The target was a YdhG-like domain-containing protein from Pseudomonadota: MAEPKTRPTDVPLETLLAGIDEPRRSEARQLAAMMQEATGEPPLVWGGDIVGFGQYAQRYADGRQLPWPLLGFSPRGRELSLYLMDGFSQRQELLARLGRHRTGKSCLYLRRLSDASPEVLRELLHASVAALEPQRIR

The starting design was a 70-residue minibinder: QEYEFEAEDLVDQIGYDEALDEADRARERLGLSEAEYRRVLYRRFFDRMRERFGEEQAREALRALRAALA

The site on the target combined strands bearing aromatic and other nonpolar side chains (Trp46, Ile50, Tyr60, Trp68, Tyr83, Tyr109) with loops carrying charged ones (Lys5, Asp49, Arg76, Glu79, Arg102). Every structure and outcome described here was computed, and none was measured. Each candidate was made by mutating the running best binder, initially the starting design.

## Candidate 1: Glu22→Met

Glu22→Met weakened predicted binding. The glutamate, in the binder's first helix, had sat near the like-charged target Glu79, yet with methionine the binder could not be placed reliably. The contacts did not explain why.

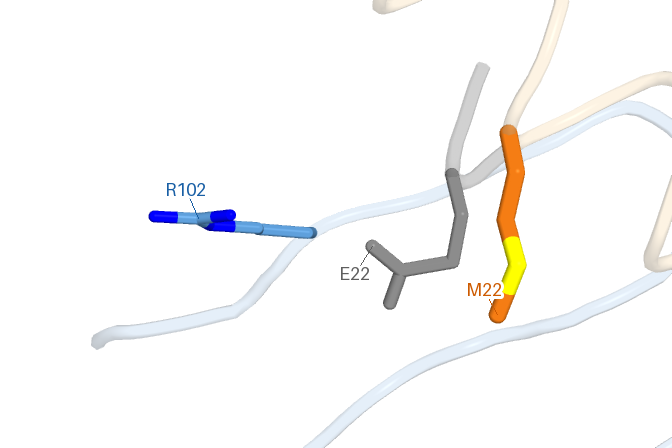
Glu22→Met is shown with the old side chain in gray, the new one in orange and target Arg102 in blue. In every panel, a dashed line is a polar contact in that particular model; some don't hold up in repeat predictions, and the text doesn't count them.

## Candidate 2: Asp47→Glu and Arg52→Trp

Together, Asp47→Glu and Arg52→Trp in the second helix strengthened the modelled interaction, and both were carried forward. Position 47 made no lasting target contact either way. Arg52 had formed a salt bridge with target Asp49 and a hydrogen bond to target Tyr83; tryptophan lay against target Gly48 and Ile50, hydrogen-bonding to the glycine's backbone. The binder shifted, bringing its Glu6 onto target Tyr60 and Ala61. Tryptophan's broad ring plausibly suited this surface, but neither mutation was tested alone.

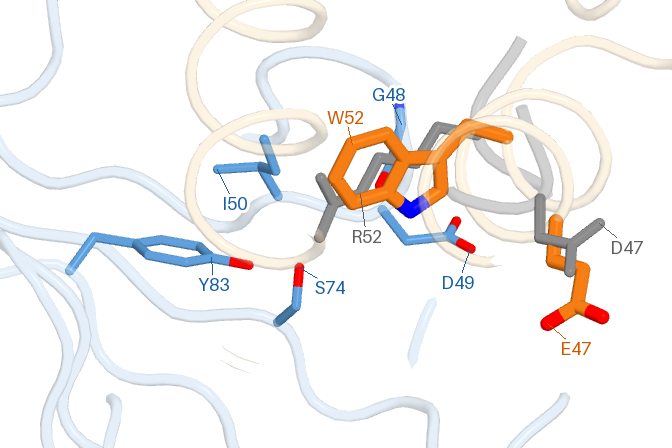
Arg52→Trp and Asp47→Glu appear with target Gly48, Asp49, Ile50, Ser74 and Tyr83.

## Candidate 3: Glu6→Pro

Glu6→Pro was strongly disfavored by the calculation. The loop glutamate had rested against target Tyr60 and Ala61, hydrogen-bonding to the latter's backbone. Proline gave no trustworthy complex, perhaps because it restricted the loop and could not make that bond.

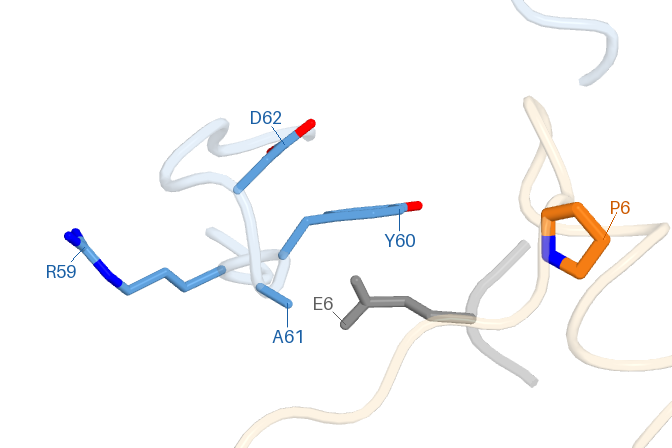
Glu6→Pro is overlaid on the earlier design's pose, with target Arg59, Tyr60, Ala61 and Asp62.

## Candidate 4: Phe53→Glu

With Phe53→Glu, predicted binding was stronger, making this the running best. The second-helix phenylalanine had leaned on target Gly48, whereas glutamate formed a salt bridge with target Lys5. Pairing opposite charges apparently mattered more here than aromatic packing.

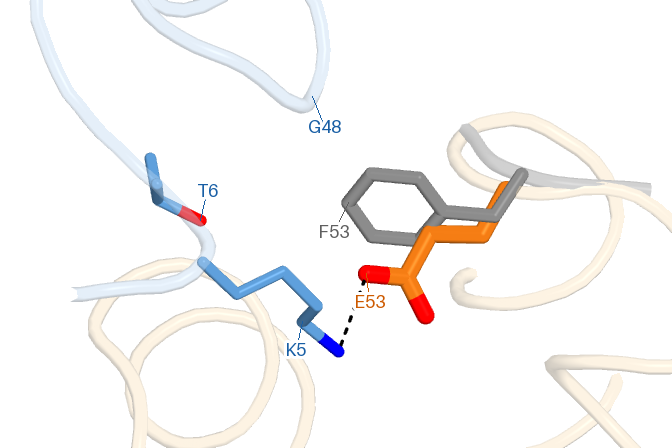
Phe53→Glu is drawn with target Lys5, Thr6 and Gly48.

## Candidate 5: Ile14→Thr

Ile14→Thr made the modelled interaction much weaker. From the first helix, isoleucine had nestled against target Ile50 and Tyr83. Threonine left the binder's placement uncertain, suggesting that a smaller, polar side chain suited this hydrophobic patch poorly.

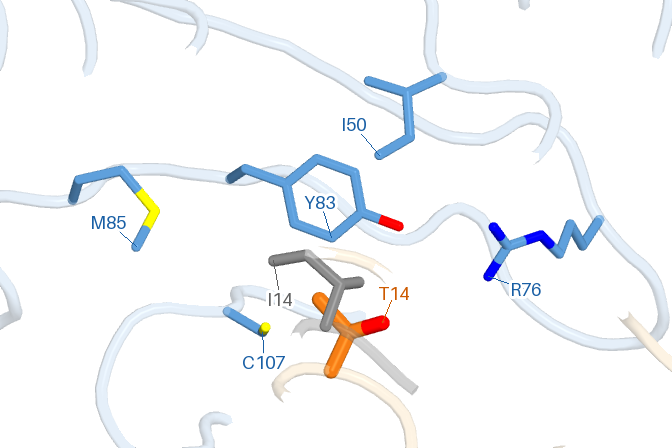
Ile14→Thr appears with target Ile50, Arg76, Tyr83, Met85 and Cys107.

## Candidate 6: Gly15→Ala

The calculation favored Gly15→Ala, which joined the running best. Neither residue touched the target consistently. Elsewhere, binder Glu22 lost its proximity to target Glu79, and binder Ile14 its contact with target Ile50. Alanine forms helices more readily than flexible glycine, so it may have steadied the first helix.

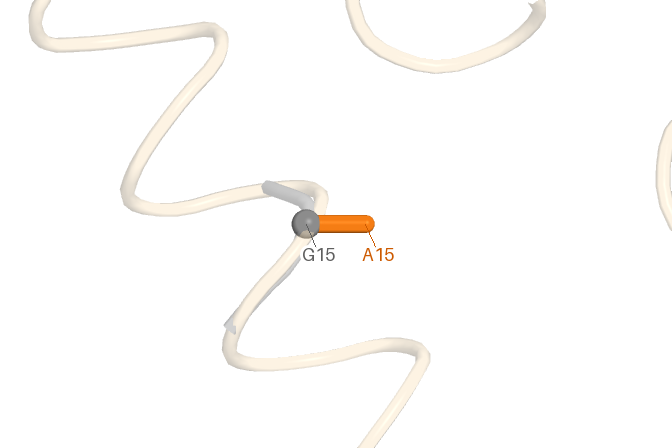
Gly15→Ala is shown with no target residue near enough to draw.

## Candidate 7: Glu53→Gln

Predicted binding was weaker after Glu53→Gln. Glutamine still lay against target Lys5 but, being neutral, lost the salt bridge. Because the two side chains are similar in size, the comparison pointed to charge as glutamate's advantage.

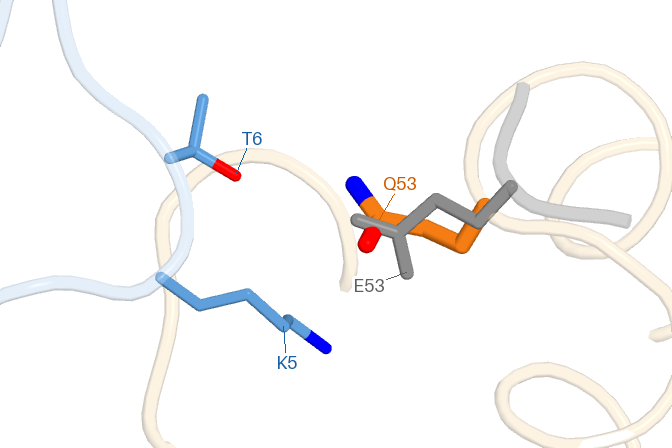
Glu53→Gln is drawn with target Lys5 and Thr6.

## Candidate 8: Met49→Glu

Met49→Glu greatly weakened the modelled interaction. This second-helix methionine had only grazed target Lys5, and glutamate made no persistent contact, so direct contacts explained little. The effect may have been indirect: binder Asp12 lost its salt bridge to target Lys5, and binder Trp52 its packing against target Gly48.

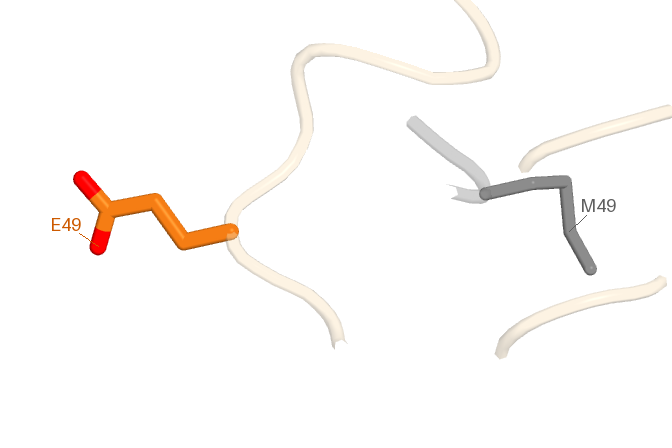
Met49→Glu is shown with the old binder overlaid on the new pose and no target residue close enough to draw.

## Candidate 9: Asp21→Asn

Asp21→Asn, in the first helix, was heavily disfavored by the calculation. Aspartate had hydrogen-bonded to target Tyr109. Asparagine still touched that residue but bonded to target Glu79 and Arg102 instead, while binder Glu6 lost its hold on target Tyr60 and Ala61. The new bonds apparently could not compensate.

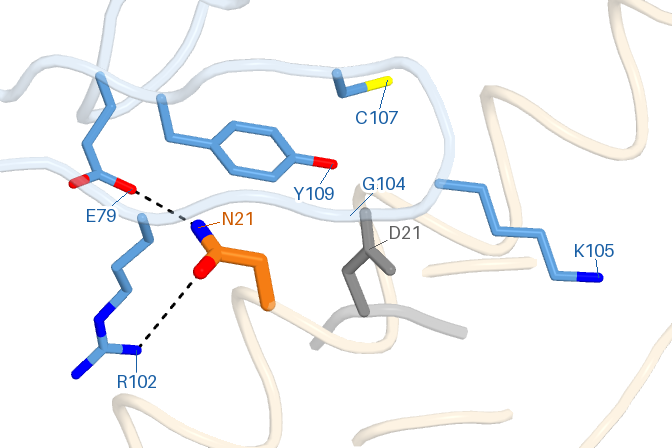
Asp21→Asn appears with target Glu79, Arg102, Gly104, Lys105, Cys107 and Tyr109.

## Candidate 10: Ile14→Pro

The modelled interaction got weaker with Ile14→Pro. Proline kept isoleucine's contact with target Tyr83 and added target Trp68 and Met85, but the binder shifted and its Glu8 lost a salt bridge to target Arg64. Lacking a backbone amide hydrogen, proline may have distorted the helix.

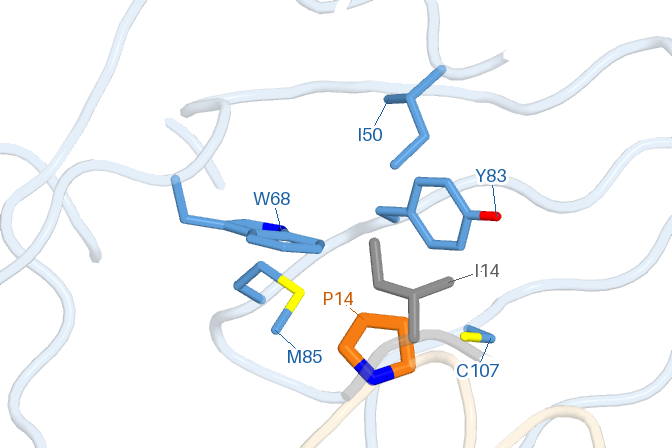
Ile14→Pro is drawn with target Ile50, Trp68, Tyr83, Met85 and Cys107.

## Candidate 11: Glu8→Ile and Asp21→Ala

Combining Glu8→Ile with Asp21→Ala left predicted binding far weaker. Glu8, in a loop, had paired with target Arg64, and Asp21 had hydrogen-bonded to target Tyr109. Nonpolar side chains can do neither, and no dependable complex emerged. The mutations' separate effects remained unknown.

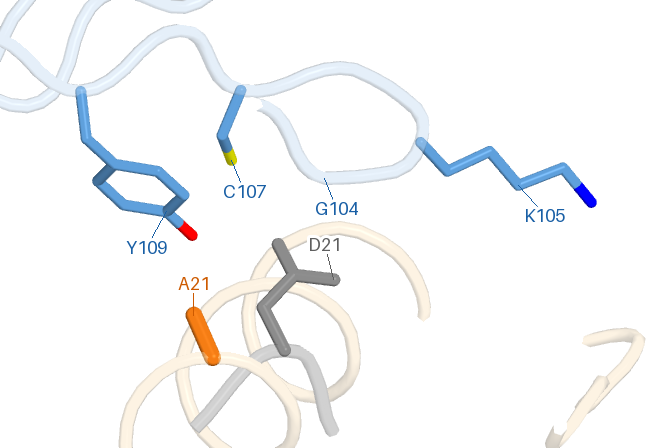
Asp21→Ala appears with target Gly104, Lys105, Cys107 and Tyr109.

## Candidate 12: Glu53→Trp

Glu53→Trp was disfavored by the calculation. Tryptophan preserved contact with target Lys5 but not the salt bridge, although binder Gln57 gained a hydrogen bond to that lysine. Bulk again seemed a poor substitute for negative charge.

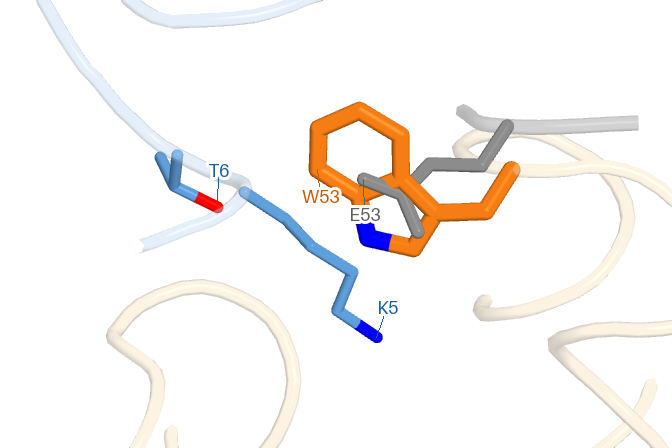
Glu53→Trp is shown with target Lys5 and Thr6.

## Candidate 13: Glu18→Asn

Glu18→Asn sharply weakened predicted binding. From the first helix, glutamate had hydrogen-bonded to target Ser81 and Tyr83 and rested against target Tyr109. Asparagine merely brushed target Ser81 and Tyr109, probably lacking the reach or charge to maintain those bonds.

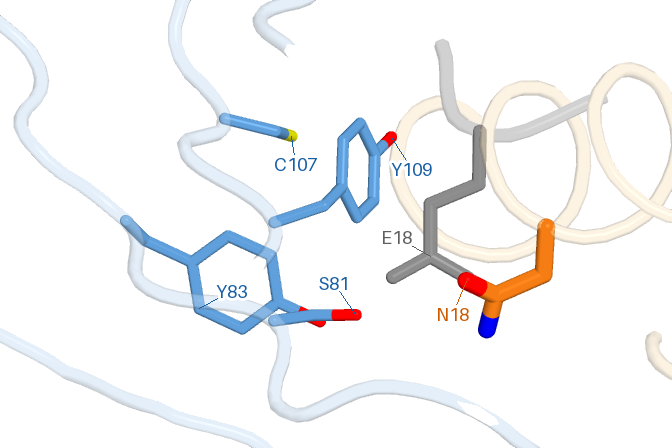
Glu18→Asn is drawn with target Ser81, Tyr83, Cys107 and Tyr109.

## Candidate 14: Gln13→Tyr

Gln13→Tyr left the modelled interaction essentially unchanged and was not kept. This first-helix position retained its contact with target Trp68, while tyrosine also reached target Met85 and hydrogen-bonded to target Ser106. Losses elsewhere, including binder Glu18's bond to target Ser81, may have offset those gains.

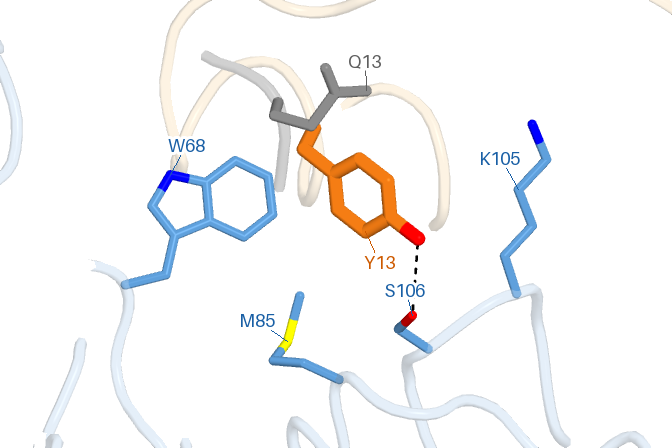
Gln13→Tyr appears with target Trp68, Met85, Lys105 and Ser106.

## Candidate 15: Glu51→Leu

The calculation strongly disfavored Glu51→Leu. Leucine removed a possible repulsion between the second helix and target Asp49 but found no stable contact of its own. Neighboring binder Trp52 lost its packing against target Gly48 and Ile50, which may have outweighed any relief.

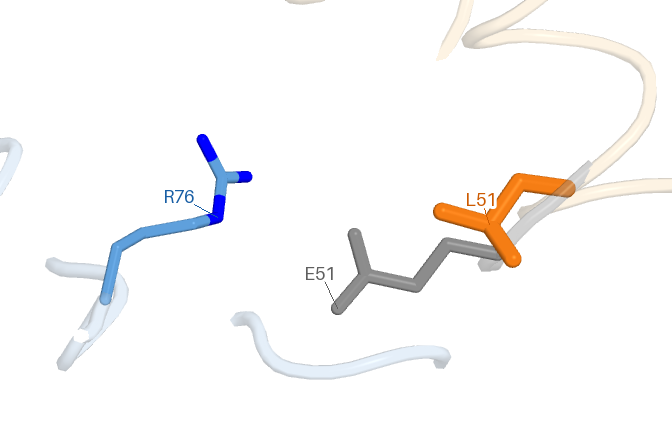
Glu51→Leu is shown with target Arg76.

## Candidate 16: Asp17→Leu and Asp21→Ser

Predicted binding was much weaker with Asp17→Leu and Asp21→Ser, both in the first helix. Asp17 had only skimmed target Cys107 and Tyr109, whereas leucine settled against target Lys105. Serine touched target Tyr109 without aspartate's hydrogen bond. That loss echoed Asp21→Asn, although either mutation could have contributed.

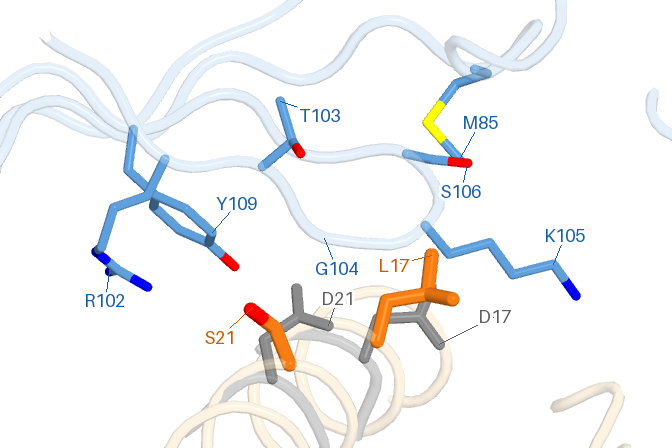
Asp21→Ser and Asp17→Leu appear with target Met85, Arg102, Thr103, Gly104, Lys105, Ser106 and Tyr109.

## Candidate 17: Glu18→His

With Glu18→His, the modelled interaction became far weaker. Histidine touched and hydrogen-bonded to target Tyr83 and Tyr109 but lacked glutamate's bond to target Ser81. Binder Asp21 also lost its bond to target Tyr109, as it had with Glu18→Asn, suggesting that glutamate supported a wider polar network.

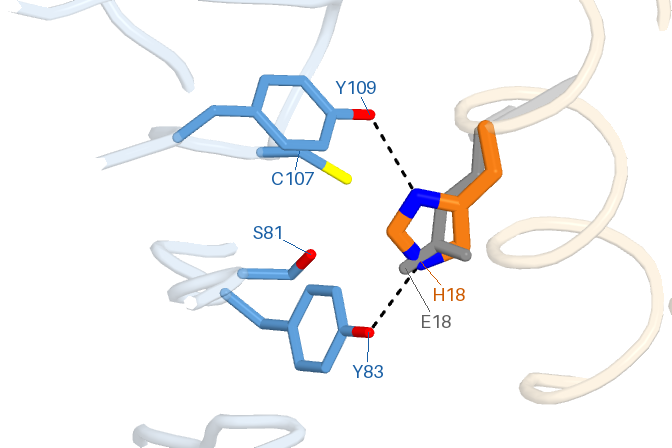
Glu18→His is drawn with target Ser81, Tyr83, Cys107 and Tyr109.

## What the predictions favored

Candidate 6 was the best overall, carrying Gly15→Ala, Asp47→Glu, Arg52→Trp and Phe53→Glu, with predicted binding far stronger than the starting design's: QEYEFEAEDLVDQIAYDEALDEADRARERLGLSEAEYRRVLYRRFFERMREWEGEEQAREALRALRAALA

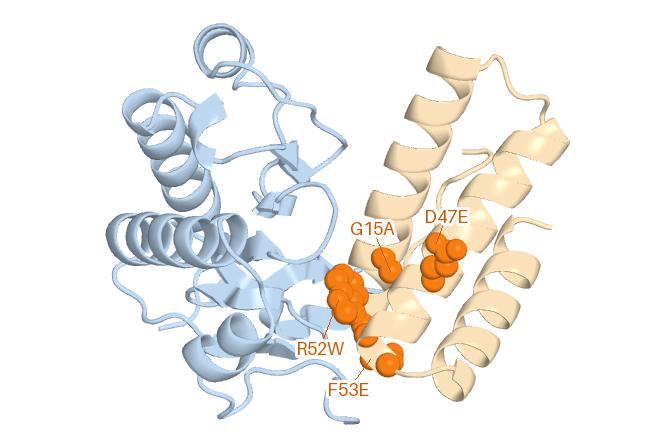
The whole final complex shows the target in pale blue, the binder in pale orange and the side chains that differ from the start as orange spheres.

On the binder's first helix, the predictions favored hydrophobic Ile14 against target Tyr83, acidic Glu18 bonded to target Ser81 and Tyr83, and acidic Asp21 bonded to target Tyr109. Alanine was preferred to glycine at position 15. On the second helix, they favored a negative charge at position 53, facing target Lys5. Aromatic binder Trp52 covered target Gly48 through Ile50, though its benefit was never separated from that of Glu47. In the binder's opening loop, Glu6 met target Tyr60 and Ala61, and Glu8 paired with target Arg64.

The calculations argued against proline at binder positions 6 and 14, threonine at 14, glutamate at 49, and the neutral replacements tried at 18, 21 and 53. They also disfavored hydrophobic replacements for binder Glu22 and Glu51, even though these removed apparent charge clashes. Overall, they favored a binder that kept its nonpolar packing and its well-placed acidic side chains together.